The target is the small ribosomal subunit protein bS6 from Microscilla. Its binding site spans a β-sheet, where hydrophobic side chains are bordered by charged ones, and continues along a loop onto a helix near the C-terminus.

Target sequence: MHLNNYETVFILTPVLSDEQIKDTVEKFQKILADNGAEIVHVDHWGMKKLAYPIKKKTSGVYTVVEFKAPSTIVKALETEYRRDERVMRHICIVLDKHAVAYNEKKRRKLSDKKVDEAATTEEK

The binder is a 72-residue helical minibinder with this starting sequence: SNEEEIMKKMEEMMKIFAELLKEGNGEDAIAAFIIFVEELLKQASDEQKQKVRELASKVYSKMLRMMFEREQ

At the start, binder helix 2 lies across the sheet, meeting target W45, L50, R89 and I91, while helix 3 runs past target I93 toward Y102. Every structure and effect described here is computed rather than measured. Each variant is compared with the parent sequence, meaning the best design so far, and its mutations are kept only if it does better.

Does the I16M variant represent a predicted improvement in binding to the target?

Result: No; modelled binding is neither better nor worse. I16, on binder helix 1, has no consistent contact with the target, whereas methionine reaches target Y52. That contact brings no evident benefit, and the parent sequence keeps isoleucine.

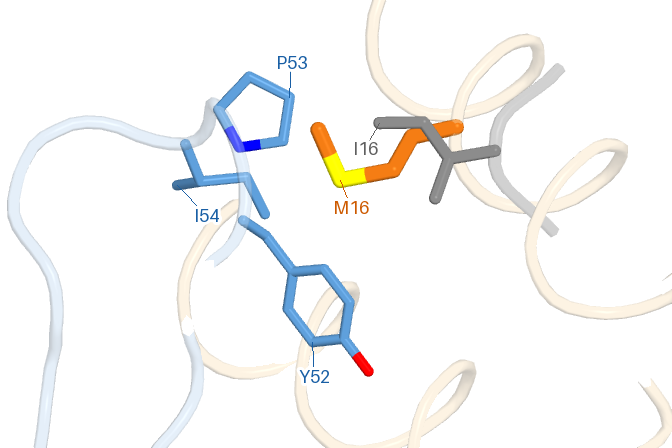
I16M near target Y52, P53 and I54, with the old side chain in gray, the new one in orange and target residues in blue. Dashes in these pictures mark polar contacts in a single prediction; the discussion ignores those that don't recur across predictions.

Is E38G/L64V expected to strengthen binding to the target?

Result: No, predicted binding gets weaker. In the parent sequence, binder E38 forms a salt bridge with target R89, and binder L64 rests against target A99 and Y102. The variant cannot be placed reliably on the target. Glycine removes the charge and tends to loosen helices, while valine has less reach than leucine, so either mutation could be responsible.

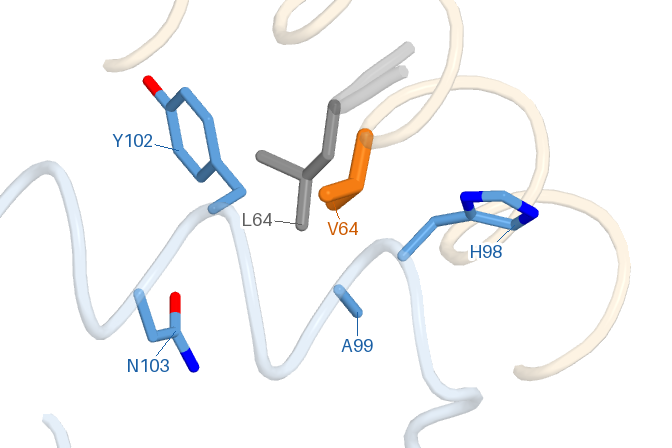
L64V beside target H98, A99, Y102 and N103.

What does I35F/E39D do to the modelled strength of the complex?

Result: Nothing notable. Binder I35 sits against target L50, T58 and R89, and phenylalanine keeps those neighbours while adding I54. Binder position 39 trades contact with target K56 for a salt bridge to R89, and binder E38 gains a hydrogen bond to the backbone of target H90. The site appears to accommodate both mutations without rewarding the pair.

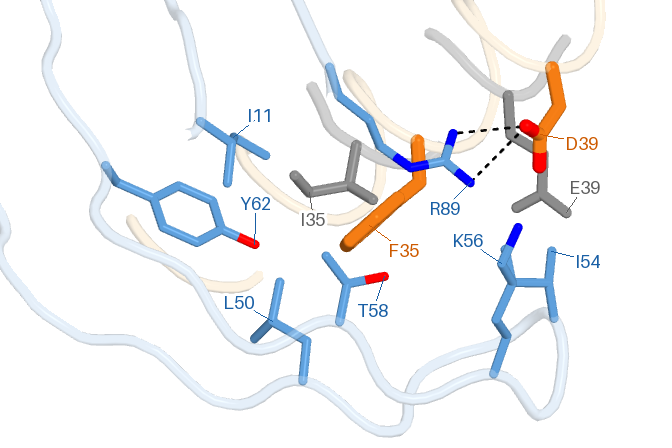
I35F/E39D among target L50, I54, K56, T58 and R89.

Is the binder predicted to be worse after D28K than the parent sequence is?

Result: Yes, it is expected to bind worse. D28, on binder helix 2, forms a salt bridge with target K48, and with lysine in its place no dependable arrangement emerges. Reversing the charge probably turns an attraction into a repulsion.

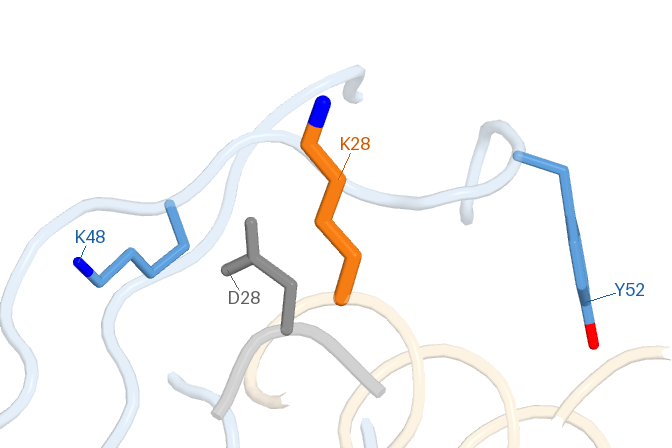
D28K with target K48 and Y52.

Would I16T disrupt modelled binding to the target?

Result: No, binding looks undisturbed in the prediction. Threonine meets target Y52 and P53, where isoleucine has no stable partner, while binder E39 loses contact with target K56. Since methionine is also neutral here, binder position 16 seems to tolerate quite different side chains.

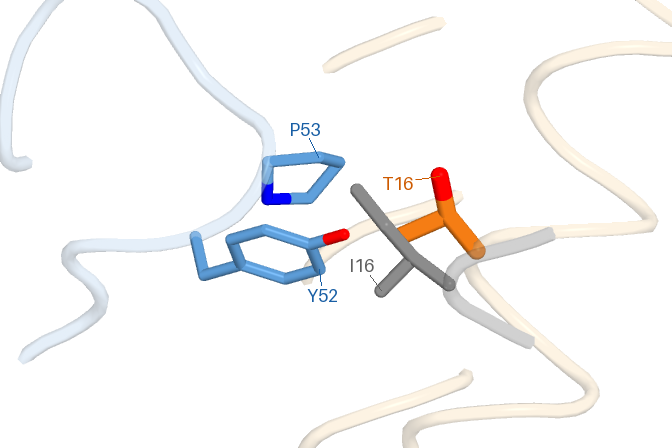
I16T next to target Y52 and P53.

Does the F68G variant represent an improvement in computed binding?

Result: No; it comes out neither better nor worse. F68, late in binder helix 3, lies against target Y102 and K105, whereas glycine only grazes Y102. Losing a whole aromatic ring at no clear cost suggests that this contact contributes little.

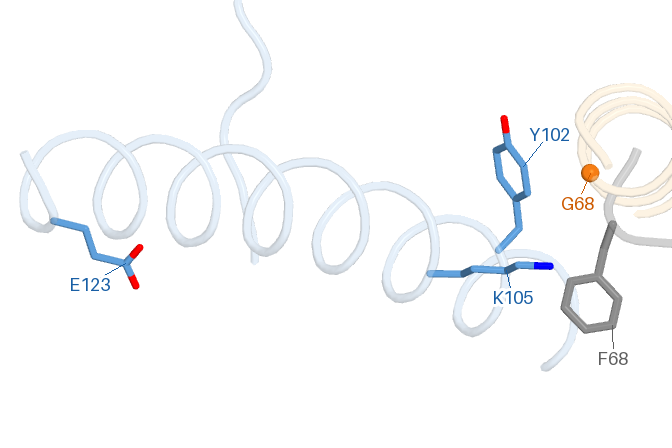
F68G with target Y102, K105 and E123.

Does D28P/A31R strengthen predicted binding to the target?

Result: No, modelled binding gets far weaker. In the parent sequence, binder D28 pairs with target K48, and binder A31 lightly brushes target W45 and L50. The variant's position is uncertain. Proline removes the acid, and arginine may crowd the space while bringing positive charge near target K48, but their effects cannot be separated.

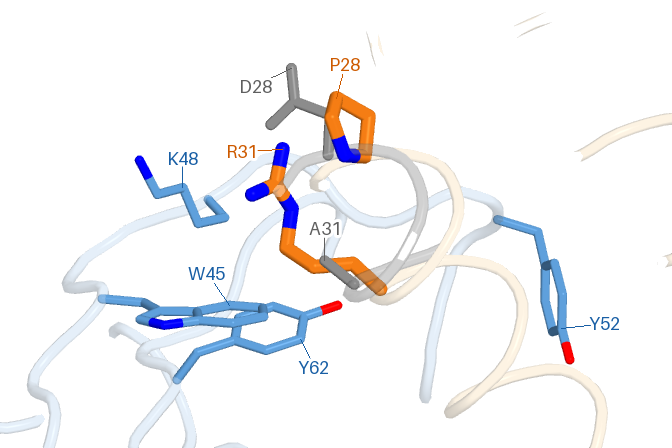
D28P/A31R near target W45, K48, Y52 and Y62.

What does I35K/S57M do to the predicted strength of the complex?

Result: Weakens it greatly. Binder I35 normally nestles against target L50, T58 and R89, and binder S57 hydrogen-bonds to the backbone of target V94. The new contacts cannot be assigned with confidence. Lysine would put a charge on a partly hydrophobic patch, and methionine lacks serine's hydroxyl, so both are plausible causes.

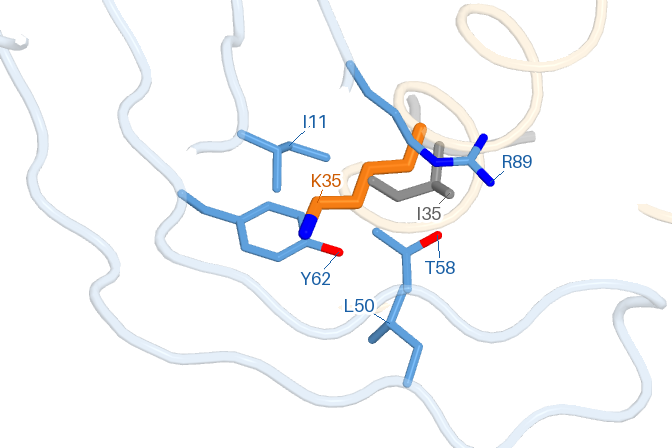
I35K, with the variant laid onto the earlier design's pose, beside target I11, L50, T58, Y62 and R89.

Is the V37Y variant expected to be a worse binder than the parent sequence?

Result: No, it is predicted to bind about the same. Binder V37 touches target I91, and tyrosine extends that contact to I93. Binder K42 also ceases to sit close to the similarly charged target R89. There appears to be room for a ring here, but no net advantage.

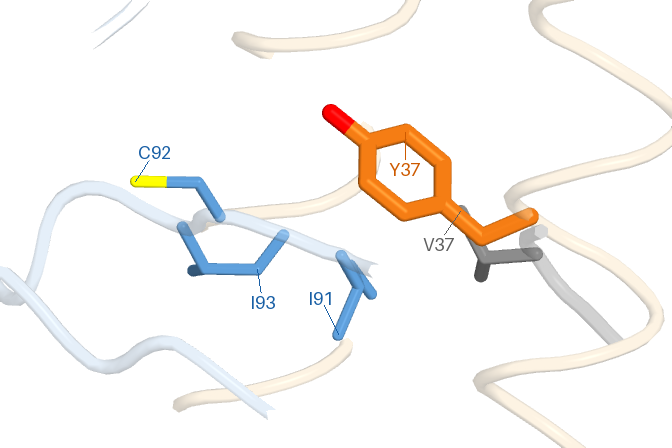
V37Y alongside target I91, C92 and I93.

Would I35K on its own disrupt predicted binding?

Result: Yes, binding is severely disrupted in the model. Isoleucine's fit against target L50, T58 and R89 gives way to a complex with no trustworthy geometry. This mutation alone is therefore enough for a loss like that of I35K/S57M. Lysine probably suffers both from being partly buried and from approaching the positive target R89, problems that phenylalanine avoids.

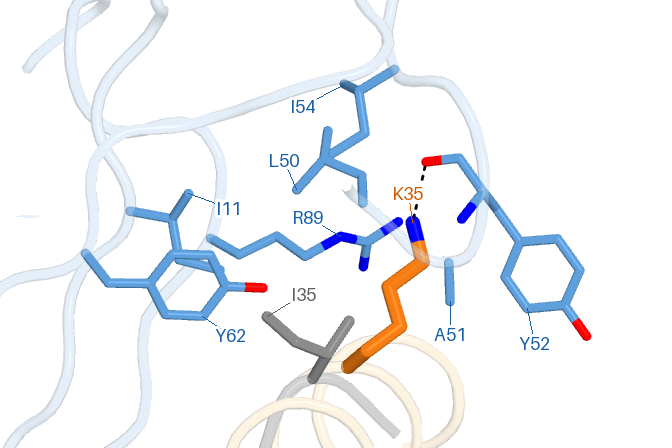
I35K among target I11, L50, Y52, I54, Y62 and R89.

Does the I35A/L64E variant represent a predicted improvement in binding?

Result: No, a predicted regression. Binder I35 covers the patch around target L50, and binder L64 meets target A99 and Y102, but the placement of their replacements is unresolved. Alanine offers less hydrophobic surface, and glutamate brings charge to a nonpolar contact. Either or both may account for the loss.

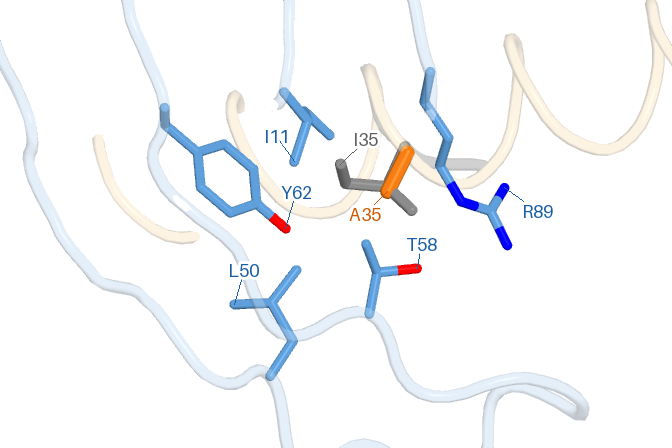
I35A, with the variant laid onto the earlier design's pose, near target I11, L50, T58, Y62 and R89.

Is I30R/I35Q expected to strengthen the binder's hold on the target?

Result: No, computed binding gets much weaker. In the parent sequence, binder I30 leans on target W45, and binder I35 on target L50, T58 and R89. The variant has no reliable docking position. Making both hydrophobic residues polar probably undermines the face that helix 2 presents to the sheet, though each one's share is unknown.

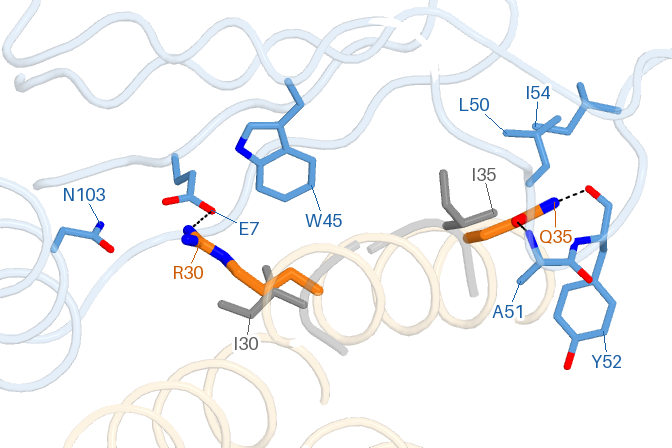
I30R/I35Q with target E7, W45, L50, Y52 and I54.

What does I35Q/Y60W do to the computed strength of the complex?

Result: Weakens it sharply. Besides replacing the isoleucine beside target L50, this variant alters binder Y60, which hydrogen-bonds to target E7 and lies against E7, I93 and L95. Neither new side chain can be located with confidence. Tryptophan is bulkier and lacks the hydroxyl. I35Q appears in both this large loss and the previous one, which casts suspicion on it without isolating it.

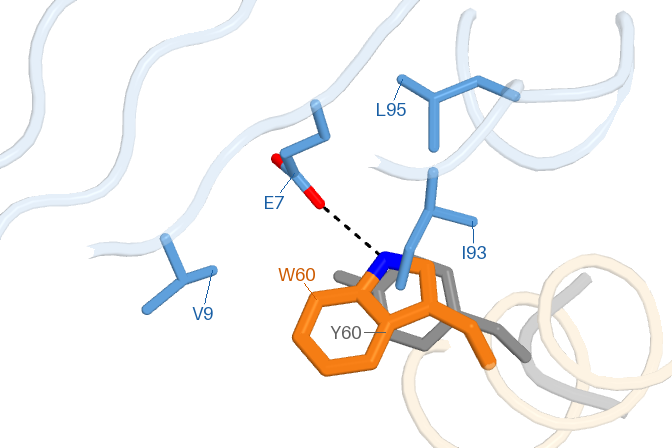
Y60W beside target E7, V9, I93 and L95.

Is the binder predicted to be worse after E71D than the parent sequence is?

Result: No, it is expected to bind better. E71, at the end of binder helix 3, only skims target Y102 and K109, and aspartate retains just a faint contact with K109. Binder E39 also loses its contact with target K56. These contacts do not explain the gain. E71D is carried into the parent sequence.

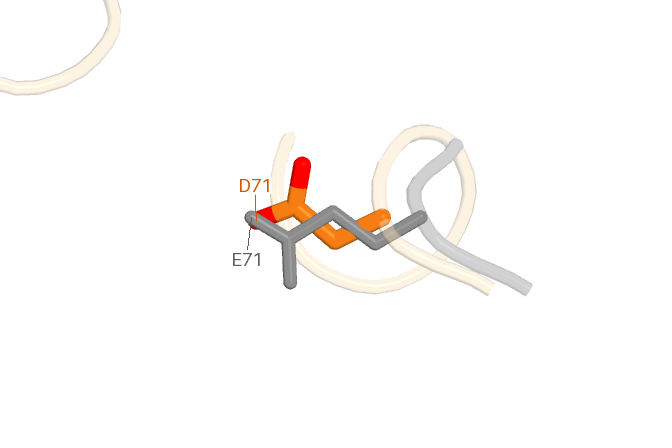
E71D, with the old binder laid onto the new pose and no target residue close enough to be drawn.

Would I34V/E38D disrupt modelled binding to the target?

Result: No, it greatly enhances predicted binding. Binder V34 keeps isoleucine's contacts with target V9 and I91 and adds I11. Binder D38 preserves the packing and salt bridge with target R89 and adds a hydrogen bond to the backbone of H90. Elsewhere, binder F33 now meets target I91 and binder K42 hydrogen-bonds to the backbone of target M88, while binder S61 loses its hydrogen bond to target D96.

Each mutation shortens a side chain by one carbon while preserving its chemistry, which may let helix 2 settle closer to the sheet. Unlike the earlier glycine, aspartate keeps position 38 acidic. The credit belongs to the pair, and both join E71D in the parent sequence.

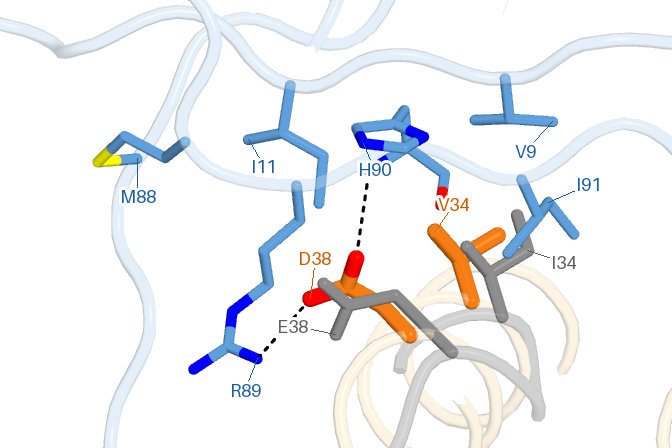
I34V/E38D with target V9, I11, M88, R89, H90 and I91.

Does the L21I/E27Q variant represent an improvement in predicted binding?

Result: Yes, a predicted improvement. Binder position 21, on helix 1, has no lasting target contact as either residue. On helix 2, Q27 keeps glutamate's contact with target W45 but gives up its salt bridge to K48. Binder A31 now reaches target K48 and binder F33 reaches target I93, while binder I35 leaves target T58. A small resettling of helix 2 may underlie the gain, though neither mutation is tested alone. Both are kept.

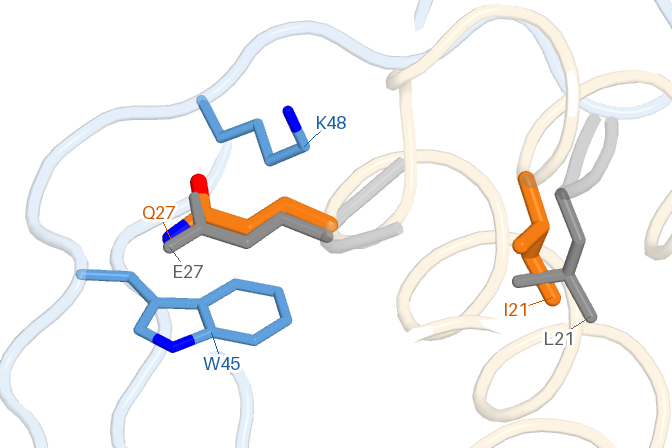
L21I/E27Q with target W45 and K48.

The best design overall carries L21I/E27Q/I34V/E38D/E71D. It is predicted to bind far better than the starting design, and its interface is modelled with confidence.

Final sequence: SNEEEIMKKMEEMMKIFAELIKEGNGQDAIAAFVIFVDELLKQASDEQKQKVRELASKVYSKMLRMMFERDQ

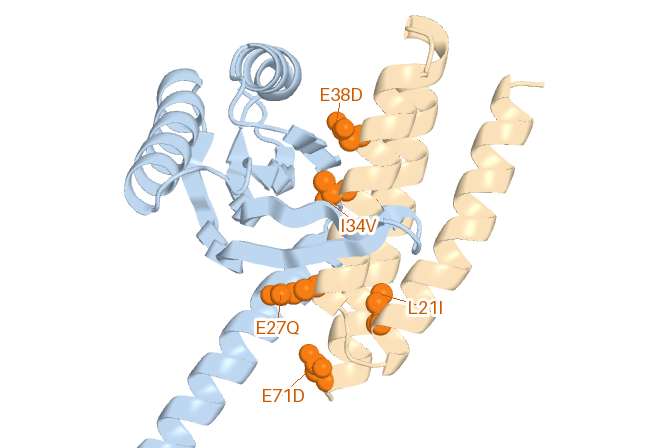
The whole final complex, with the target in pale blue, the binder in pale orange and side chains that differ from the start as orange spheres.

What does this target want from a binder?

The predictions favor a hydrophobic face on binder helix 2, with I30 against target W45, a small A31 beside target K48, L50 and Y62, and F33, V34 and V37 gathered around target I91. Binder position 35 has the clearest preference: isoleucine serves and phenylalanine is tolerated, lysine alone is very costly, and every variant containing alanine or glutamine there also loses ground.

They also favor acids facing the target's basic residues, with binder D28 at target K48 and binder D38 and E39 at target R89. The largest predicted gain comes from the compact pair V34 and D38. Not every salt bridge is needed, as neutral Q27 in the final binder shows.

On helix 3, the favored design retains Y60 against target E7, I93 and L95, and hydrophobic L64 against target A99. Binder R53, S57 and S61 make polar links to target E78, the V94 backbone and D96, respectively. None of these binder positions is tested in isolation. Aspartate is favored over glutamate at binder position 71, whose backbone hydrogen-bonds to target K109 in the final model, while binder positions 16, 37 and 68 tolerate the substitutions tried.

Above all, the predictions favor avoiding positive charge at binder positions 28 and 35, and keeping the hydrophobic face of helix 2 free of polar replacements.